# Design review: a minibinder for a Dyadobacter protein

The target is a carboxymuconolactone decarboxylase-like domain-containing protein from Dyadobacter.

Target sequence: MSHRKPTSELTPQAFAAVREIEKYVASTGLDKMHYKLIKIRASQINGCGFCLDMHARQARELGMSEQHIYMLSAWREANIYTEEEKSILALTEQVTLIHRGGVTDAVYNHAVELLGEEYTKAVVMGVVAISAWNRIMITDQVAVNAPAAHAVERHV

Starting binder sequence: RSEELRRAANRALAEAMDALNDFYDNGGRSPDGIIDEAAERRVRRRIDRLLERSAALRREAEQ

Every structure and binding effect described here is a computational prediction, not a measurement.

## Round 1: p.Leu20Phe + p.Arg44His

For p.Leu20Phe + p.Arg44His, predicted binding to the target is far lower than for the parent sequence, here the starting binder. In the parent, Leu20 on helix 1 rests against target Arg19 and Trp133, and Arg44 on helix 2 touches the same Arg19 despite their like charges. The variant yields no reliable model of the complex, so contacts cannot explain the loss. Neither edit is kept.

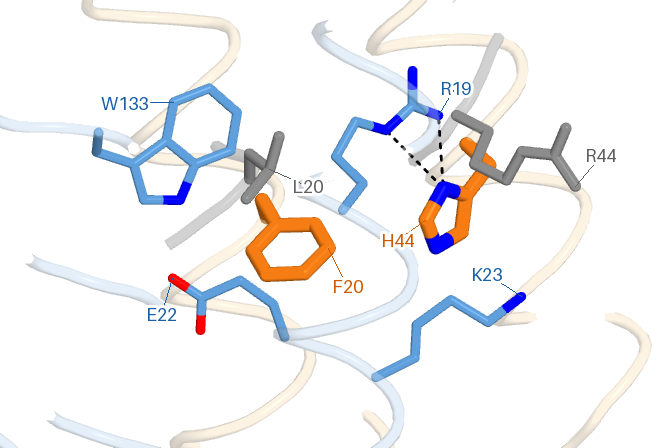
Edits p.Leu20Phe + p.Arg44His by target Arg19 and Trp133, with old side chains gray, new ones orange and target residues blue. Each close-up shows one of several predicted models, with close polar atoms joined by dashes; the text follows the consensus of the predictions, so the two can differ.

## Round 2: p.Asn21Leu + p.Glu40Pro

Should the binder carry p.Asn21Leu + p.Glu40Pro, its predicted affinity falls sharply, so the parent stays. Binder Asn21 hydrogen-bonds to target Lys39, and binder Glu40 forms a salt bridge with target Lys23. The variant cannot be placed with confidence, but neither new side chain could make those bonds, and proline may disrupt helix 2.

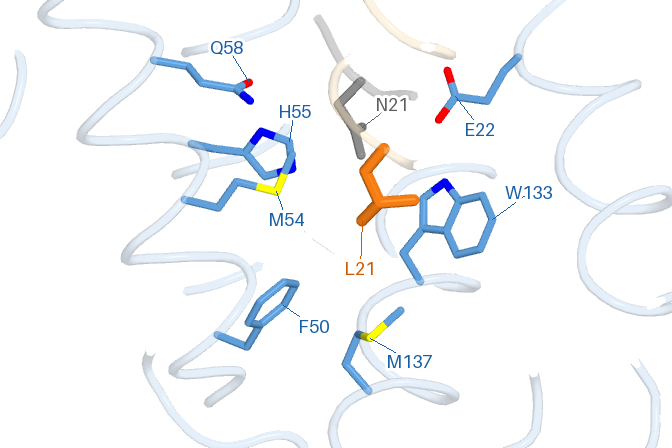
Edit p.Asn21Leu among target Met54, His55 and Trp133.

## Round 3: p.Asn10Met + p.Arg29Leu

Consider p.Asn10Met + p.Arg29Leu. Relative to the parent sequence, modelled affinity is lowered. Binder Met10 touches target Val142 but gives up the hydrogen bonds of Asn10 to target Asn145 and the Ala143 backbone. In the binder's loop, Leu29 still meets target Ala26 but cannot bond to the Leu30 backbone. These polar losses plausibly account for the decline, and the pair is dropped.

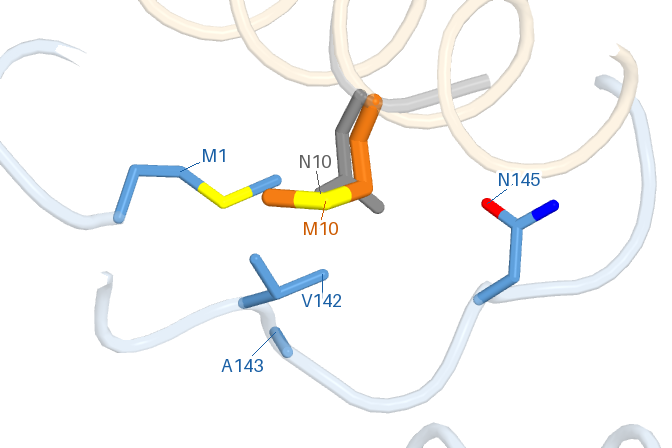
Edit p.Asn10Met beside target Val142, Ala143 and Asn145.

## Round 4: p.Leu20Met + p.Tyr24Asp

Predicted binding under p.Leu20Met + p.Tyr24Asp is impaired. Binder Met20 keeps the leucine's partners. Binder Tyr24, however, lies along target Arg19, Glu22 and Lys23, whereas Asp24 touches target Lys32 as the whole binder shifts. Losing the ring's broad surface is a likely cause, though it is not tested alone. The parent stands.

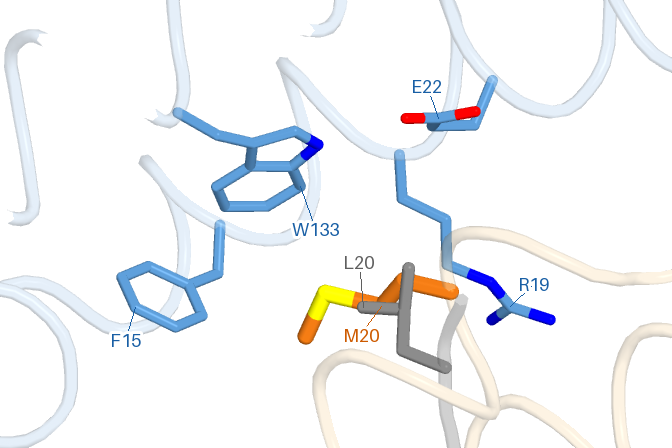
Edit p.Leu20Met near target Arg19 and Trp133.

## Round 5: p.Glu40Val + p.Arg58Lys

Against the target, the p.Glu40Val + p.Arg58Lys form is predicted to perform far worse than the parent sequence and is discarded. Valine cannot keep the salt bridge to target Lys23, and lysine may not reproduce the hydrogen bond from binder Arg58 to the backbone of target Ser2. Without a trustworthy structure, the cause remains open.

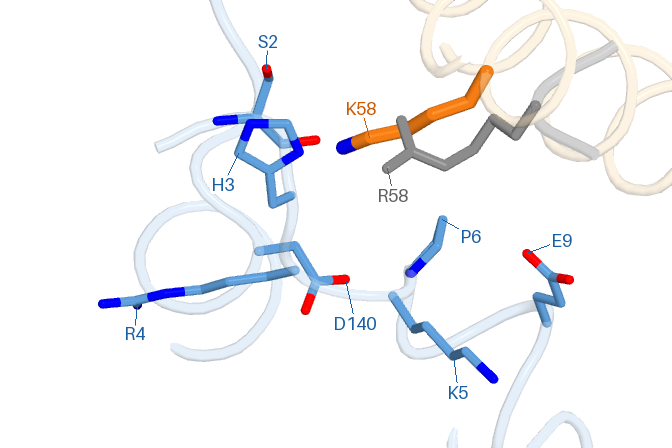
Edit p.Arg58Lys beside target Ser2, Pro6 and Glu9.

## Round 6: p.Asn10Gln + p.Asp22Trp

For p.Asn10Gln + p.Asp22Trp, computed binding is higher, and this variant becomes the parent sequence. Binder Asp22 only grazes target Gln58, while Trp22 spreads across target Gln58, Glu61 and Leu62. Binder Gln10 stays against target Ala143 without the asparagine's hydrogen bonds. The added tryptophan surface may outweigh that loss, although the two effects are not separated.

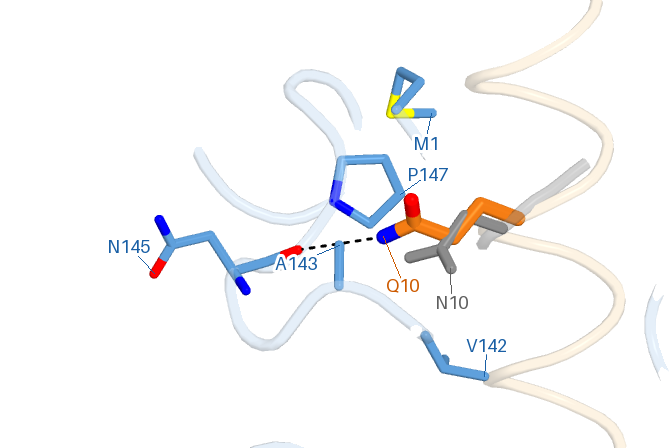
Edit p.Asn10Gln near target Met1, Ala143 and Asn145.

## Round 7: p.Glu3Met + p.Asn26Glu

Should the binder carry p.Glu3Met + p.Asn26Glu, its affinity is expected to fall. Binder position 3 goes from no stable contact to brushing target Met1. Binder Glu26 keeps the contact with target Leu62 and adds a salt bridge to target Lys32. These apparent gains do not explain the result, and the edits are set aside.

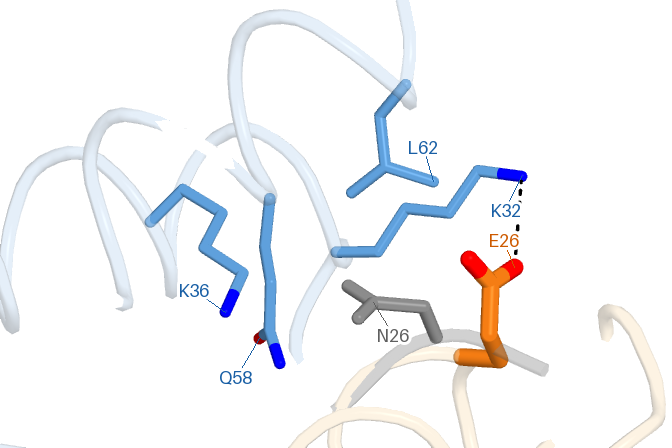
Edit p.Asn26Glu by target Lys32 and Leu62.

## Round 8: p.Tyr24Glu + p.Asn26Leu

Consider p.Tyr24Glu + p.Asn26Leu. Predicted affinity is greatly lowered, and the parent remains. Binder Glu24 loses the tyrosine's contact with target Arg19 and puts a negative charge beside target Glu22. Binder Leu26 leaves target Leu62 and scarcely reaches Lys32. Together with round 4, this suggests that an acid is a poor substitute for the ring.

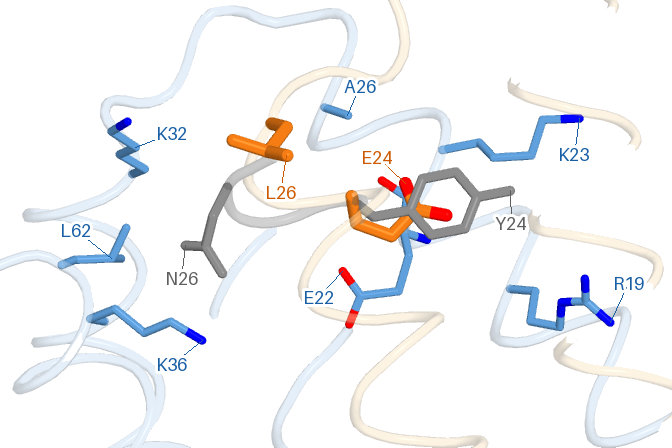
Edits p.Tyr24Glu + p.Asn26Leu with target Arg19, Glu22, Lys32 and Leu62.

## Round 9: p.Leu13Phe + p.Asn21His

Modelled binding under p.Leu13Phe + p.Asn21His is improved, and both edits are carried forward. Where binder Leu13 meets target Val142, Phe13 also reaches target Phe15, Phe50 and Met137, a nonpolar cluster suited to an aromatic ring. Binder His21 retains the hydrogen bond to target Lys39 and the packing against Met54 and His55, while adding Trp133. Either edit may help by filling space without sacrificing its earlier partners.

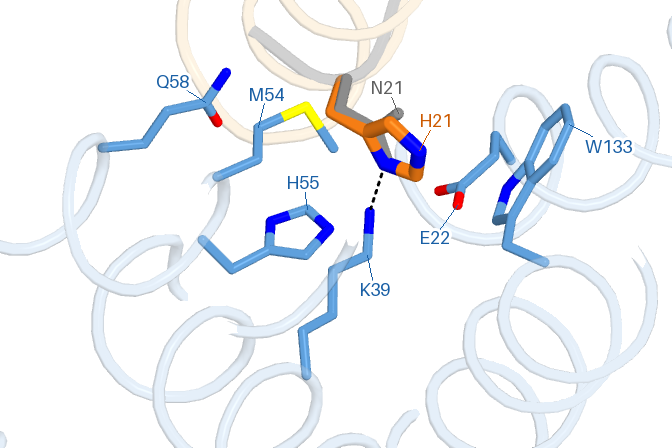
Edit p.Asn21His among target Lys39, Met54, His55 and Trp133.

## Round 10: p.Arg11Tyr + p.Asn26Ile

Against the target, the p.Arg11Tyr + p.Asn26Ile form is predicted to outperform the parent sequence, which it replaces. Binder Arg11 hardly meets target Asn145, whereas Tyr11 lies against both Asn145 and Ala149. Binder Ile26 adds target Lys32 and Lys36 to the existing Leu62 contact, probably using the hydrocarbon stems of the lysines. Both edits may contribute.

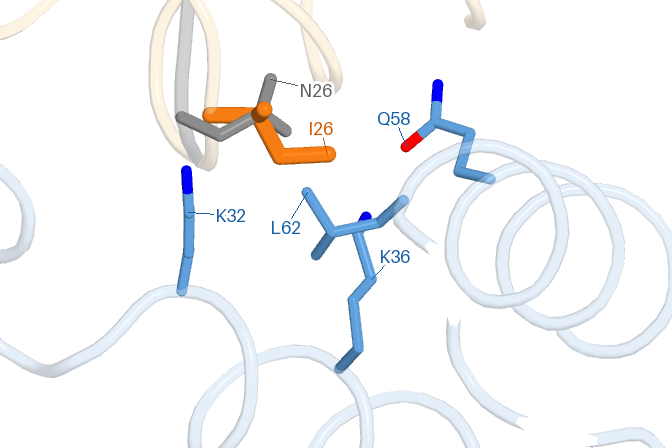
Edit p.Asn26Ile beside target Lys32, Lys36 and Leu62.

## Round 11: p.Phe13Trp + p.Gly28Phe

For p.Phe13Trp + p.Gly28Phe, predicted binding is lower, so neither is adopted. Binder Trp13 keeps the phenylalanine's partners and adds a hydrogen bond to target Ser8. Binder position 28 makes no lasting contact in either form, but neighbouring Arg29 loses a bond to the backbone of target Ala26. The loop may need glycine's flexibility, or tryptophan may crowd the cluster.

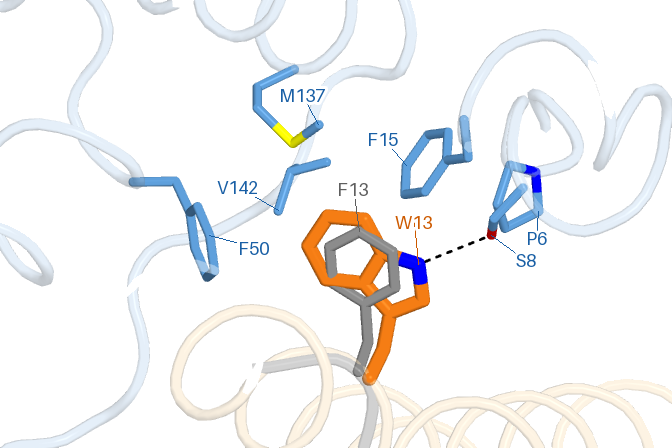
Edit p.Phe13Trp among target Ser8, Phe15, Phe50 and Met137.

## Round 12: p.Ile26Gln + p.Arg44Trp

Should the binder carry p.Ile26Gln + p.Arg44Trp, its computed affinity falls. Binder Gln26 holds target Lys32 but releases Lys36 and Leu62, and binder Arg29 loses its bonds to the target backbone. Binder Trp44 still touches target Arg19, now without charge repulsion, but any benefit appears too small to compensate. The parent is retained.

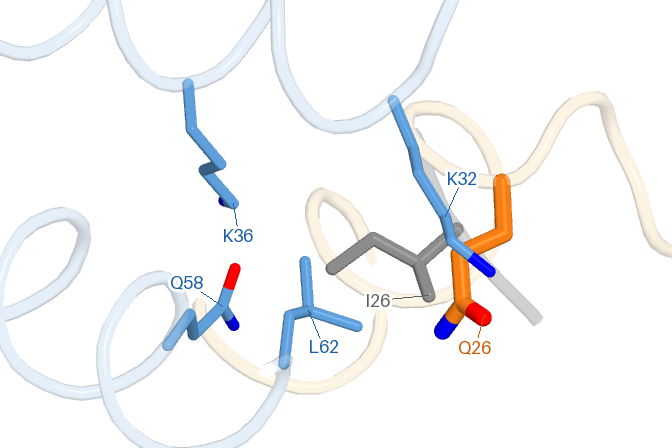
Edit p.Ile26Gln near target Lys32, Lys36 and Leu62.

## Round 13: p.Ala14His + p.His21Ser

Consider p.Ala14His + p.His21Ser. Relative to the parent sequence, predicted affinity is lowered, and the pair is rejected. Binder His14 keeps target Phe50 and adds hydrogen bonds to Asn145 and the Ala143 backbone. Binder Ser21 bonds to target Lys36 and Gln58 instead of Lys39 and no longer reaches His55 or Trp133. Serine may leave a gap, or histidine may be too bulky for the alanine's place.

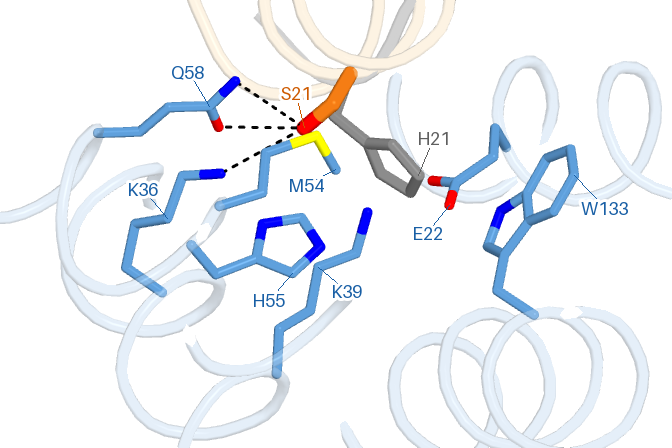
Edit p.His21Ser with target Lys36, Lys39, Gln58 and Trp133.

## Round 14: p.Phe23Ile + p.Ala55Lys

Computed binding under p.Phe23Ile + p.Ala55Lys is impaired, leaving the parent in place. Binder position 23 has no stable target contact before or after, and Lys55, like the alanine, simply touches target Glu9. Binder Trp22 and Ile26 both lose contacts, hinting that Phe23 may support their end of helix 1 indirectly.

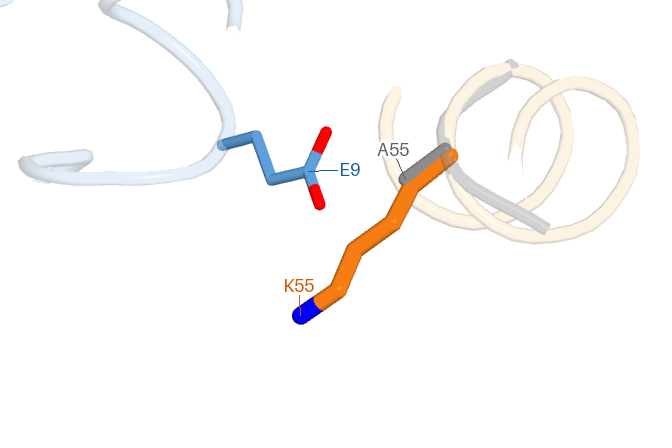
Edit p.Ala55Lys beside target Glu9.

## Round 15: p.Leu20Phe + p.Arg58Trp

Against the target, the p.Leu20Phe + p.Arg58Trp form is predicted to perform about on a par with the parent sequence, which is kept. Binder Phe20 adds target Arg19 to its Trp133 contact, while binder Trp58 trades target Pro6 and a Glu9 salt bridge for His3. Phe20 thus seems tolerable here, casting suspicion on His44 in round 1, although that parent differs.

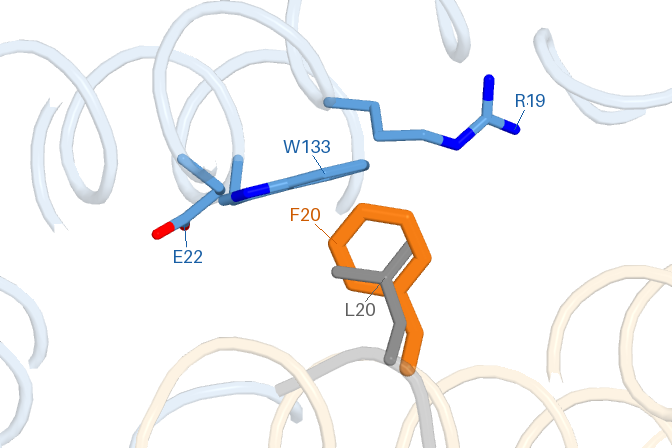
Edit p.Leu20Phe by target Arg19, Glu22 and Trp133.

## Round 16: p.Asp18Ile + p.Ala39Val

For p.Asp18Ile + p.Ala39Val, modelled binding is lower. Binder Ile18 gains target Met54 but forfeits the aspartate's side-chain hydrogen bond to target Gln58 and its salt bridge with Arg154. Binder position 39 stays off the interface, making these polar losses the likelier cause. Neither edit is carried forward.

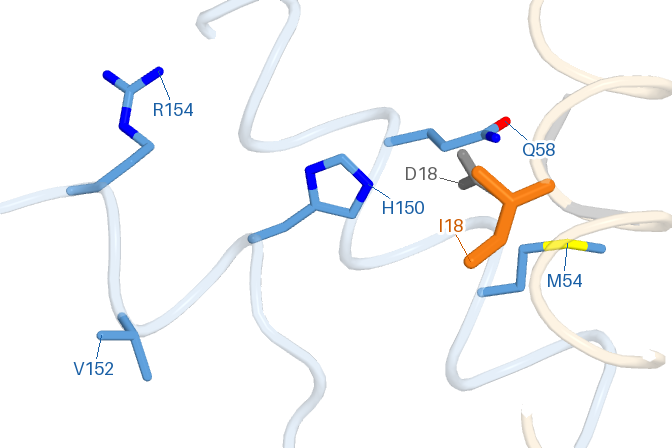
Edit p.Asp18Ile among target Met54, Gln58 and Arg154.

## Round 17: p.Gln10Asn + p.Arg58Leu

Should the binder carry p.Gln10Asn + p.Arg58Leu, its predicted affinity holds roughly steady, and the parent stays. Binder Asn10 bonds to target Asn145, as Gln10 now does, and regains the Ala143 backbone bond. Binder Leu58 touches target Met1 and Pro6 but loses the Glu9 salt bridge. The effects may be small or may cancel.

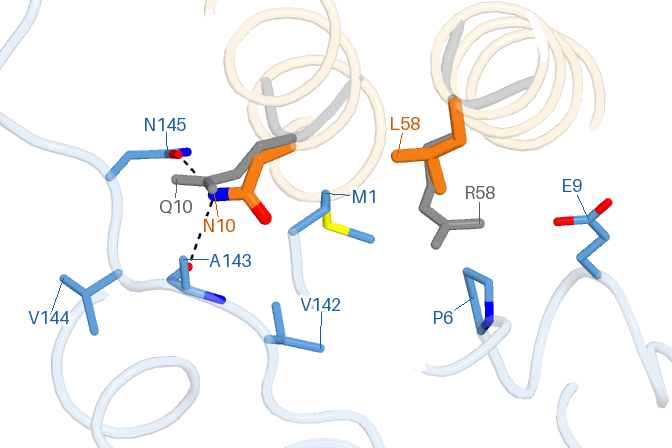
Edits p.Gln10Asn + p.Arg58Leu with target Pro6, Glu9, Ala143 and Asn145.

## The resulting design

The best design comes from round 10 and carries p.Asn10Gln + p.Arg11Tyr + p.Leu13Phe + p.Asn21His + p.Asp22Trp + p.Asn26Ile, all on helix 1. It is predicted to bind far better than the starting binder, with a confidently modelled interface.

Final binder sequence: RSEELRRAAQYAFAEAMDALHWFYDIGGRSPDGIIDEAAERRVRRRIDRLLERSAALRREAEQ

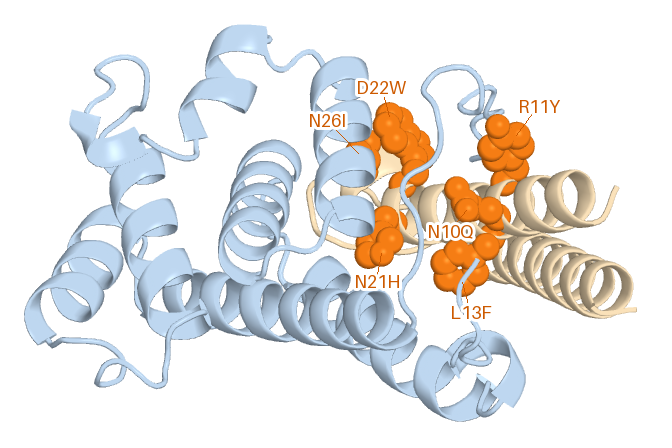
The final complex, with the target pale blue, the binder pale orange and side chains that differ from the start as orange spheres.

## What this target wants from a binder

The predictions favor a binder whose first helix packs broadly while keeping its polar anchors. Because the edits come in pairs, preferences at single positions are inferences. Binder Phe13, Ala14, Met17 and Leu20 supply the nonpolar face for target Phe15, Phe50, Met54 and Trp133. Around it, the favored pattern is aromatic residues at binder positions 11 and 22, tyrosine at 24 and isoleucine at 26.

The polar anchors are a hydrogen-bonding ring at binder position 21 for target Lys39, an acid at 18 for target Gln58 and Arg154, arginine at 29 for the target backbone, and an acid at 40 for target Lys23. Binder Asp25 pairs with target Lys36 and Lys39 but is never varied. Binder position 10 appears to accept either amide, 20 accepts phenylalanine, and 58 accepts tryptophan or leucine.

The predictions disfavor acids at binder position 24, aliphatic replacements for the polar anchors, serine at 21, and glutamate or glutamine at 26. They also suggest caution in replacing binder Phe23, Gly28 or Arg44, however dispensable their contacts make them look.